# Reading a minibinder's interface with structural protein P5

The target is structural protein P5 from Comamonadaceae, possibly a single domain of it: MLTLVPRGIRNHNPGNIVRSHIGWRGMADDQSADPHFVVFTEPYWGLRAMALLLRNYQAKHQLCTIDGIIRRWAESREGDACDYVREVADGLGISQHAFVCLDAVTLPQVMRTIVGRENGMQPYPDALITRAVSVF

The starting minibinder: SPEEDLAEMERLLRELERLFATVRESEDEDLRFRREYVAGLIRILRQKIASGDILPEQAFRMMRSGIEELRALRRMQ

Co-folded model of the target and the binder:
């Protein structure tokens, strides 16, 4: 009865992170539930992987704006990257070209918008997302 | 004043860099990602402070975020 649950929610991978050489903490032992995307054991791990990737894009590619960060995030995804960028910036209430830091205040807001766009819903409590972005 | 802000930004950047030097690379991939995030913040801050393309409050926020991250990483080593 999970066929009505969005794929990313079902996989505990609300960012729809594609399987790769990276060994994510919290990956399920059995990845057969999805041939393409990572399957996590709990939503915390999928949210945490999303937070780490987004911060890494900012740091590694020296991306300072929602426009830059989200275009990099959207590279492997279907749809119009411009719409994606606009939606995330609107969720923050800032220009997509304004300077942004993915800190403990901003990163959860970015993630909520991404989860909503990737899955058509954002089912996670604020506390779970906050915990996933915290250092501990 | 602008002169006071610049001096404080430079002081905090030096503190951030000093603290970064005390955090070793880890074999743990999570800790490696987190350390690389701060390395990237330092690179951004150096560039943007030098070019004047960052507001002081934005720079201070990034520096405080980086320092807090490094303090947490240090507690784990």

All structures and binding effects described here come from prediction rather than experiment.

## Around target F99 and R25

Problem: With the starting design as the reference, what does the binder change M62N do?

Solution: It is predicted to be harmless, and the reference stays. M62, on binder helix 3, rests against target F99 and C101. The asparagine cannot be placed reliably, so contacts do not explain the tie.

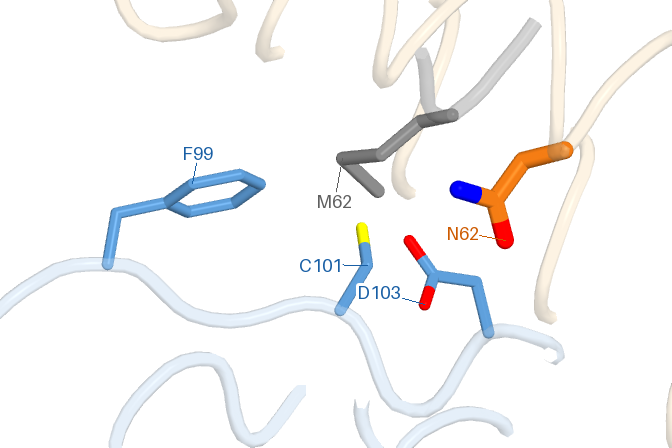
M62N near target F99, C101 and D103, with the old side chain gray, the new one orange and target residues blue. Each close-up shows one of several predicted models, with close polar atoms joined by dashes; some don't hold up in repeat predictions, and the text doesn't count them.

Problem: What happens when D30E lengthens an acidic side chain on binder helix 2?

Solution: The design is predicted to bind far better, and E30 joins the reference. Glutamate keeps aspartate's salt bridges to target R25 and R48 and also reaches target L52, while binder E29 meets target I22. The extra methylene probably adds nonpolar contact while keeping the charges paired.

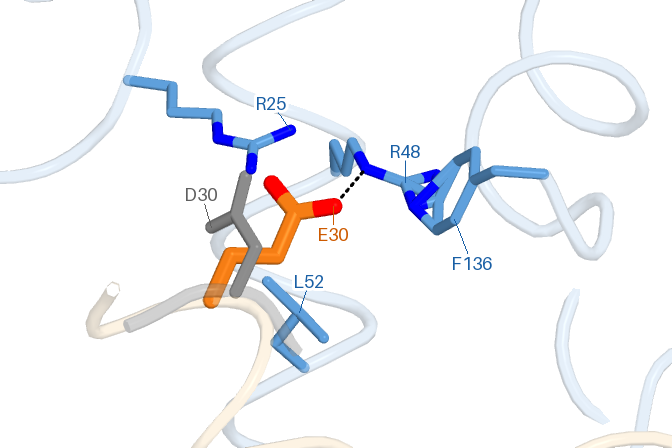
D30E with target R25, R48 and L52.

Problem: How does Q58Y, an aromatic ring on binder helix 3, fare?

Solution: It comes out behind in the prediction. Either side chain lies against target F99, but with tyrosine, binder M62 loses F99 and binder Y37 loses its hydrogen bond to the target L102 backbone. Despite new contacts elsewhere, the ring may disturb how the helices sit.

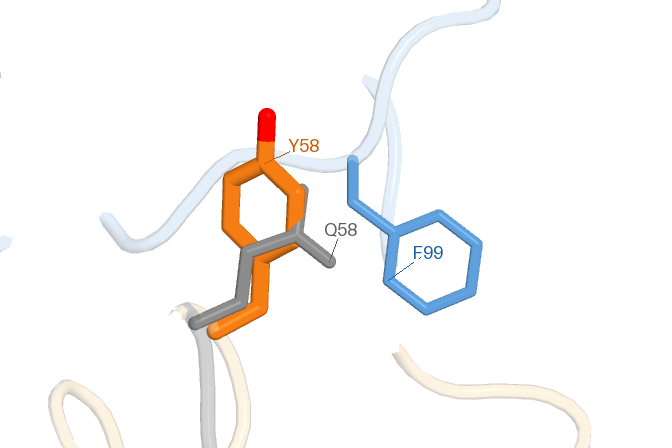
Q58Y beside target F99.

## Around target R55 and F99

Problem: What does Y37W, a larger ring on binder helix 2, do?

Solution: It is predicted to be helpful, and the reference now carries E30 and W37. Tryptophan gives up the hydrogen bond to target L102 but stays against target R55, where its broader face may suit the flat, charged end of arginine. Binder R61 gains a hydrogen bond to target T106, and binder A72 meets target V135.

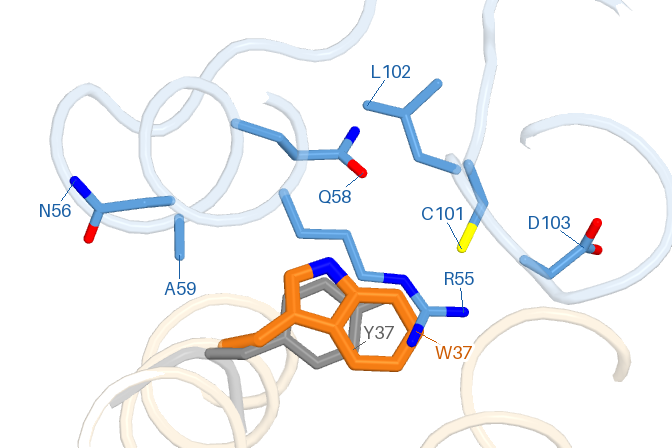
Y37W among target R55, N56, C101 and L102.

Problem: What if W37N puts a small polar group there?

Solution: Predicted binding is far worse, so W37 stays. Asparagine still touches target R55 and adds hydrogen bonds to target L52, N56 and F136, but the new R61 and A72 contacts disappear. Hydrogen bonds that compete with water may be poor compensation for an aromatic surface.

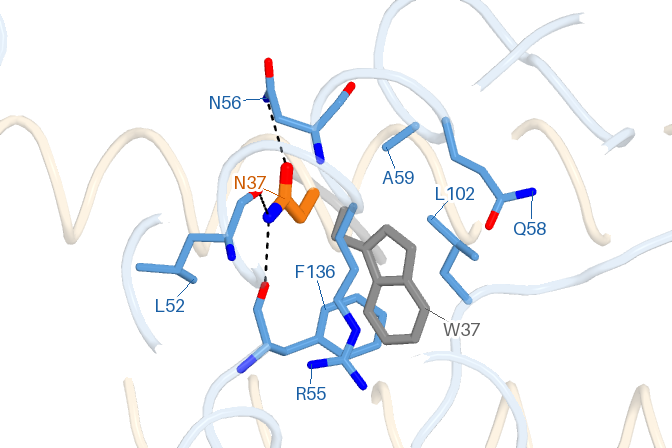
W37N with target L52, R55, N56 and F136.

Problem: Back on binder helix 3, how does the branched side chain of Q58I do?

Solution: This change is predicted to be harmful. Isoleucine keeps glutamine's contact with target F99, which gains binder K48 but loses binder M62. The M62 loss echoes Q58Y, though the neutral M62N round makes it an uncertain explanation.

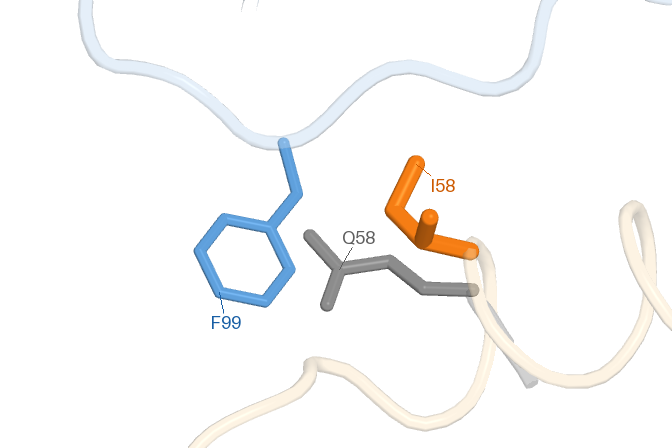
Q58I beside target F99.

## Around target W24, R48 and L52

Problem: What follows when F33T replaces a ring on binder helix 2 with threonine?

Solution: The design falls far behind in the prediction. F33 spans target I22, W24, L52 and N56, whereas threonine reaches only L52. This largely nonpolar patch seems to need a large hydrophobic cover.

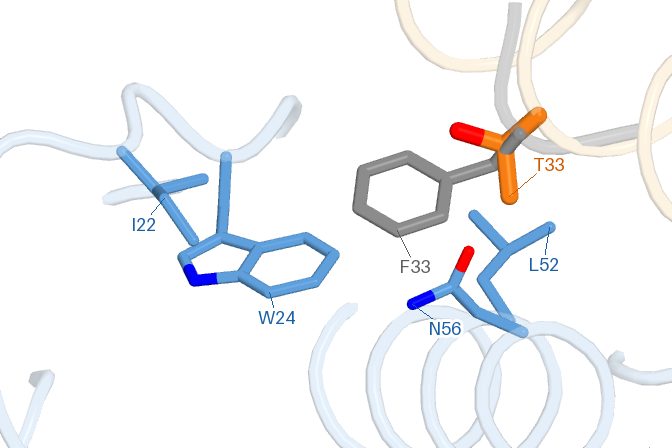
F33T with target I22, W24, L52 and N56.

Problem: How does trading charge for bulk with E30W turn out?

Solution: It is predicted to be very harmful. Tryptophan spreads over target I22, W24, R25 and L52, but the salt bridges vanish and binder F33 loses target W24. Added surface apparently cannot replace charge pairing.

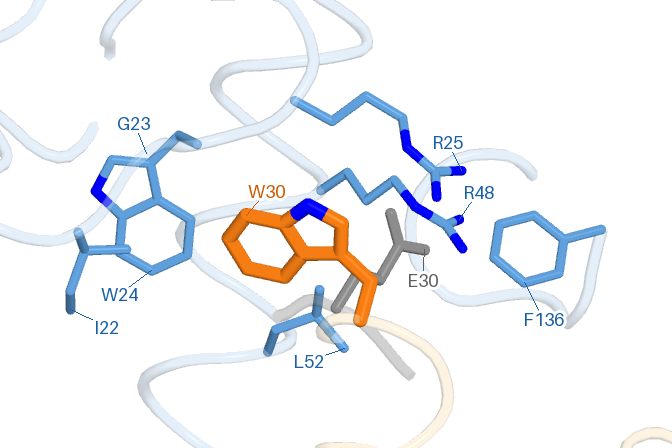
E30W among target I22, W24, R25, R48 and L52.

Problem: With W37 in place, what does returning to aspartate through E30D do?

Solution: The design is predicted to bind worse. The salt bridges to target R25 and R48 survive, but the shorter side chain misses target L52, and binder F33 loses target W24. As with D30E, length appears to matter alongside charge.

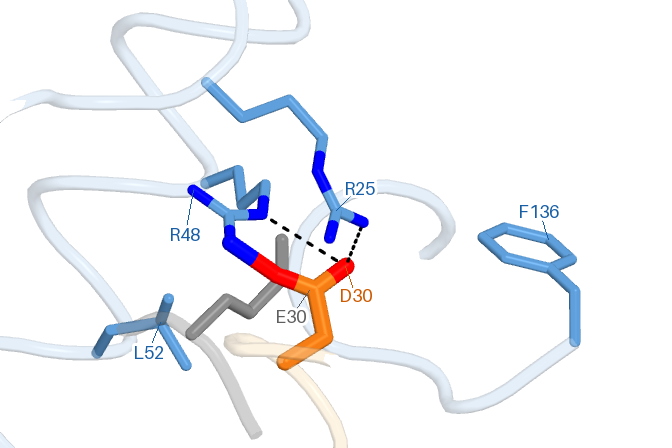
E30D with target R25, R48 and L52.

Problem: R34, on binder helix 2, sits near the similarly positive target R48. What does R34F do?

Solution: It comes out behind in the prediction. Phenylalanine removes the like-charge pairing, touches target R48 and retains target L52 and V135, but loses arginine's hydrogen bond to the target S134 backbone. That bond may outweigh any repulsion.

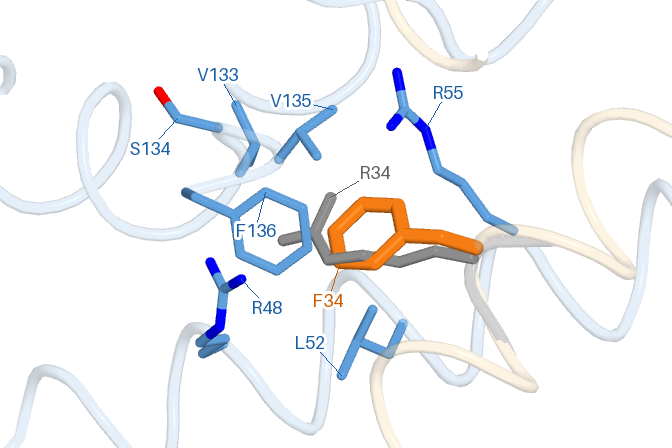
R34F with target R48, L52, S134 and V135.

## Around target D103, R48 and F136

Problem: S65, on binder helix 3, only grazes target D103. What comes of S65K?

Solution: The prediction is for far worse binding. Lysine settles against D103 without forming a salt bridge, while binder R61 loses its own bridge to D103 and its hydrogen bond to target T106. The added charge plausibly displaces a better-placed partner.

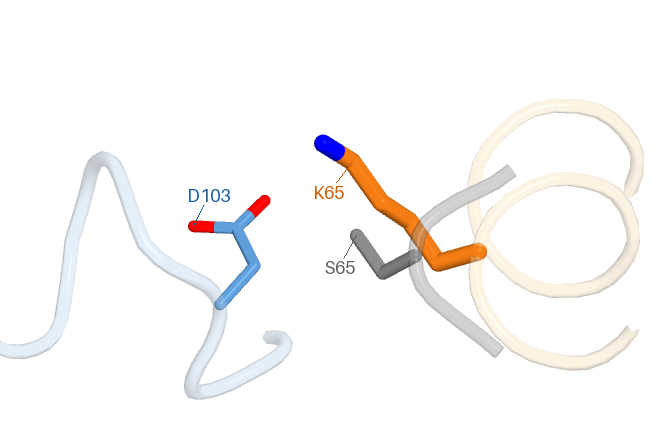
S65K beside target D103.

Problem: How does a small hydroxyl side chain, E30S, fare on binder helix 2?

Solution: It is predicted to be very harmful. Serine hydrogen-bonds to target R48 but gives up glutamate's salt bridges and its contact with target L52. It seems to lack both the charge and the reach this site favors.

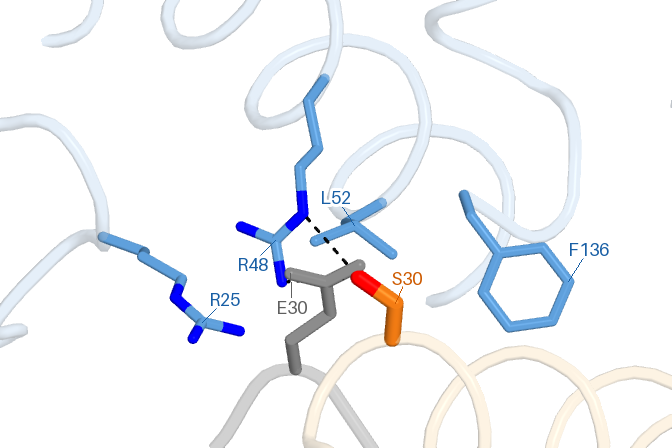
E30S with target R25, R48 and L52.

Problem: What does reversing a charge near the binder's C-terminus, R75E, do?

Solution: The prediction is about level, and the reference keeps R75. Arginine only brushes target F136, and glutamate finds no lasting partner, suggesting that this position contributes little.

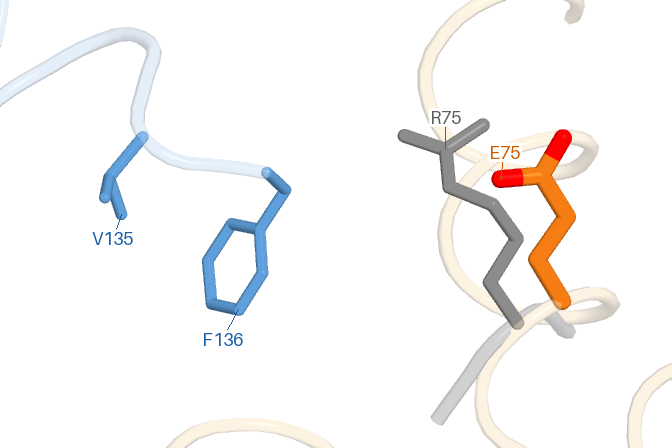
R75E near target V135 and F136.

## Around target Q58, Q62 and C64

Problem: What happens when L41F enlarges a hydrophobic residue on binder helix 2?

Solution: It lands far behind in the prediction. Leucine makes only light contact with target Q58 and C101. The ring might not fit, but its modelled position is too uncertain to show a cause.

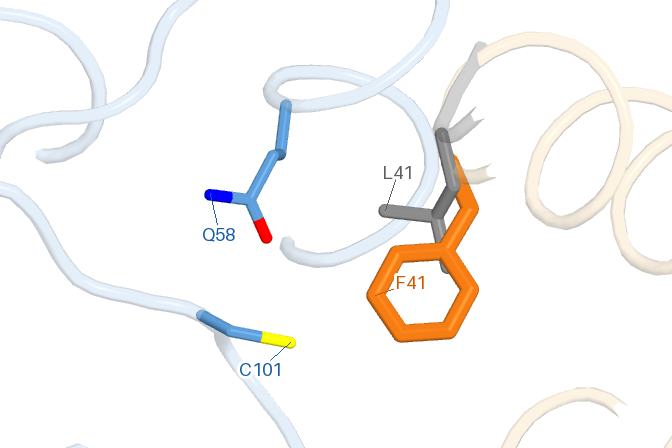
L41F near target Q58 and C101.

Problem: One turn along that helix, how does I44Y do?

Solution: It is predicted to be harmful. Tyrosine keeps isoleucine's contacts with target Q62 and C64, and its backbone adds a hydrogen bond to Q62. However, binder I54 leaves target F99, so accommodating the ring may cost packing elsewhere.

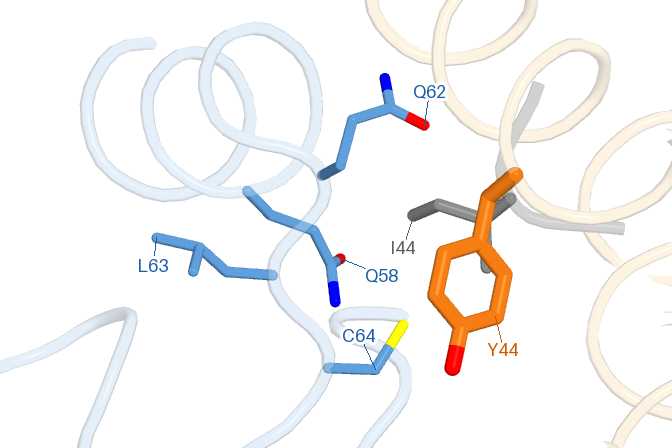
I44Y with target Q62, L63 and C64.

## Target L52 and its neighbors

Problem: What does E30Q, which keeps the binder side chain's size but removes its charge, do?

Solution: The design is predicted to bind far worse. Glutamine still touches target L52 but lets go of target R25 and R48. Because the shapes are so similar, this round points strongly to the importance of the negative charge.

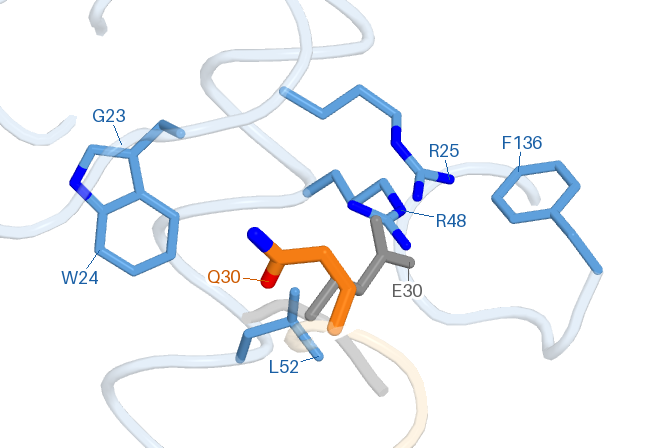
E30Q with target R25, R48 and L52.

Problem: How does the binder respond to F33L, an aliphatic group in place of a ring?

Solution: It comes out behind in the prediction. Leucine holds target W24 and N56 but misses target I22 and L52. The penalty is smaller than threonine's, consistent with a patch that rewards hydrophobic coverage.

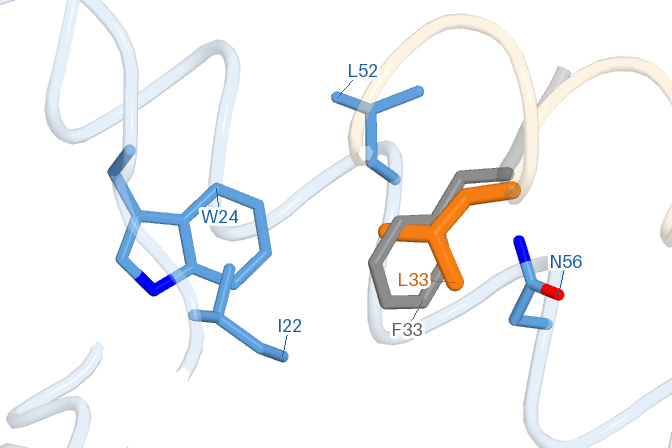
F33L with target I22, W24, L52 and N56.

Problem: What about R34K, exchanging one positive binder residue for another?

Solution: It is predicted to be very harmful. Lysine retains target L52, loses target V135 and the bond to the target S134 backbone, and brings its charge near target R55. Phenylalanine also loses that bond but keeps V135 and carries no charge, which may explain its milder penalty.

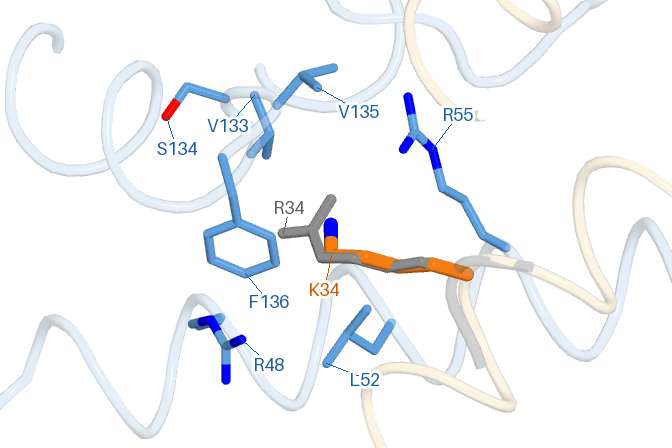
R34K with target L52, R55, S134 and V135.

## The whole interface

The best design carries D30E and Y37W and is predicted to bind far better than the start, with a confidently modelled interface: SPEEDLAEMERLLRELERLFATVRESEDEELRFRREWVAGLIRILRQKIASGDILPEQAFRMMRSGIEELRALRRMQ

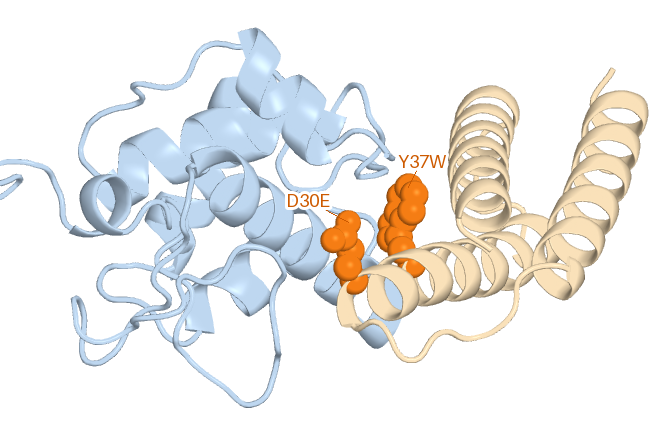
The final complex, with the target pale blue, the binder pale orange and the changed side chains E30 and W37 as orange spheres.

On binder helix 2, the predictions favor glutamate at 30, which pairs with target R25 and R48 while reaching target L52. They favor phenylalanine at 33 over the patch around target W24, arginine at 34 by target S134 and V135, and tryptophan at 37 against target R55. Leucine at 41 and isoleucine at 44 are preferred to the aromatic replacements tried.

On binder helix 3, they favor keeping glutamine at 58 and serine at 65, with R61 free to pair with target D103. Positions 62 and 75 each tolerate the one change tried. Binder D28 and E69 form modelled salt bridges to target R25 and R55, respectively, though their importance is untested.

The predictions argue against shortening or neutralizing binder E30, shrinking the rings at 33 and 37, replacing R34 even with lysine, or placing a lysine at 65 beside R61. They also favor judging each change across the whole interface, since a new contact at one position often comes with a loss at another.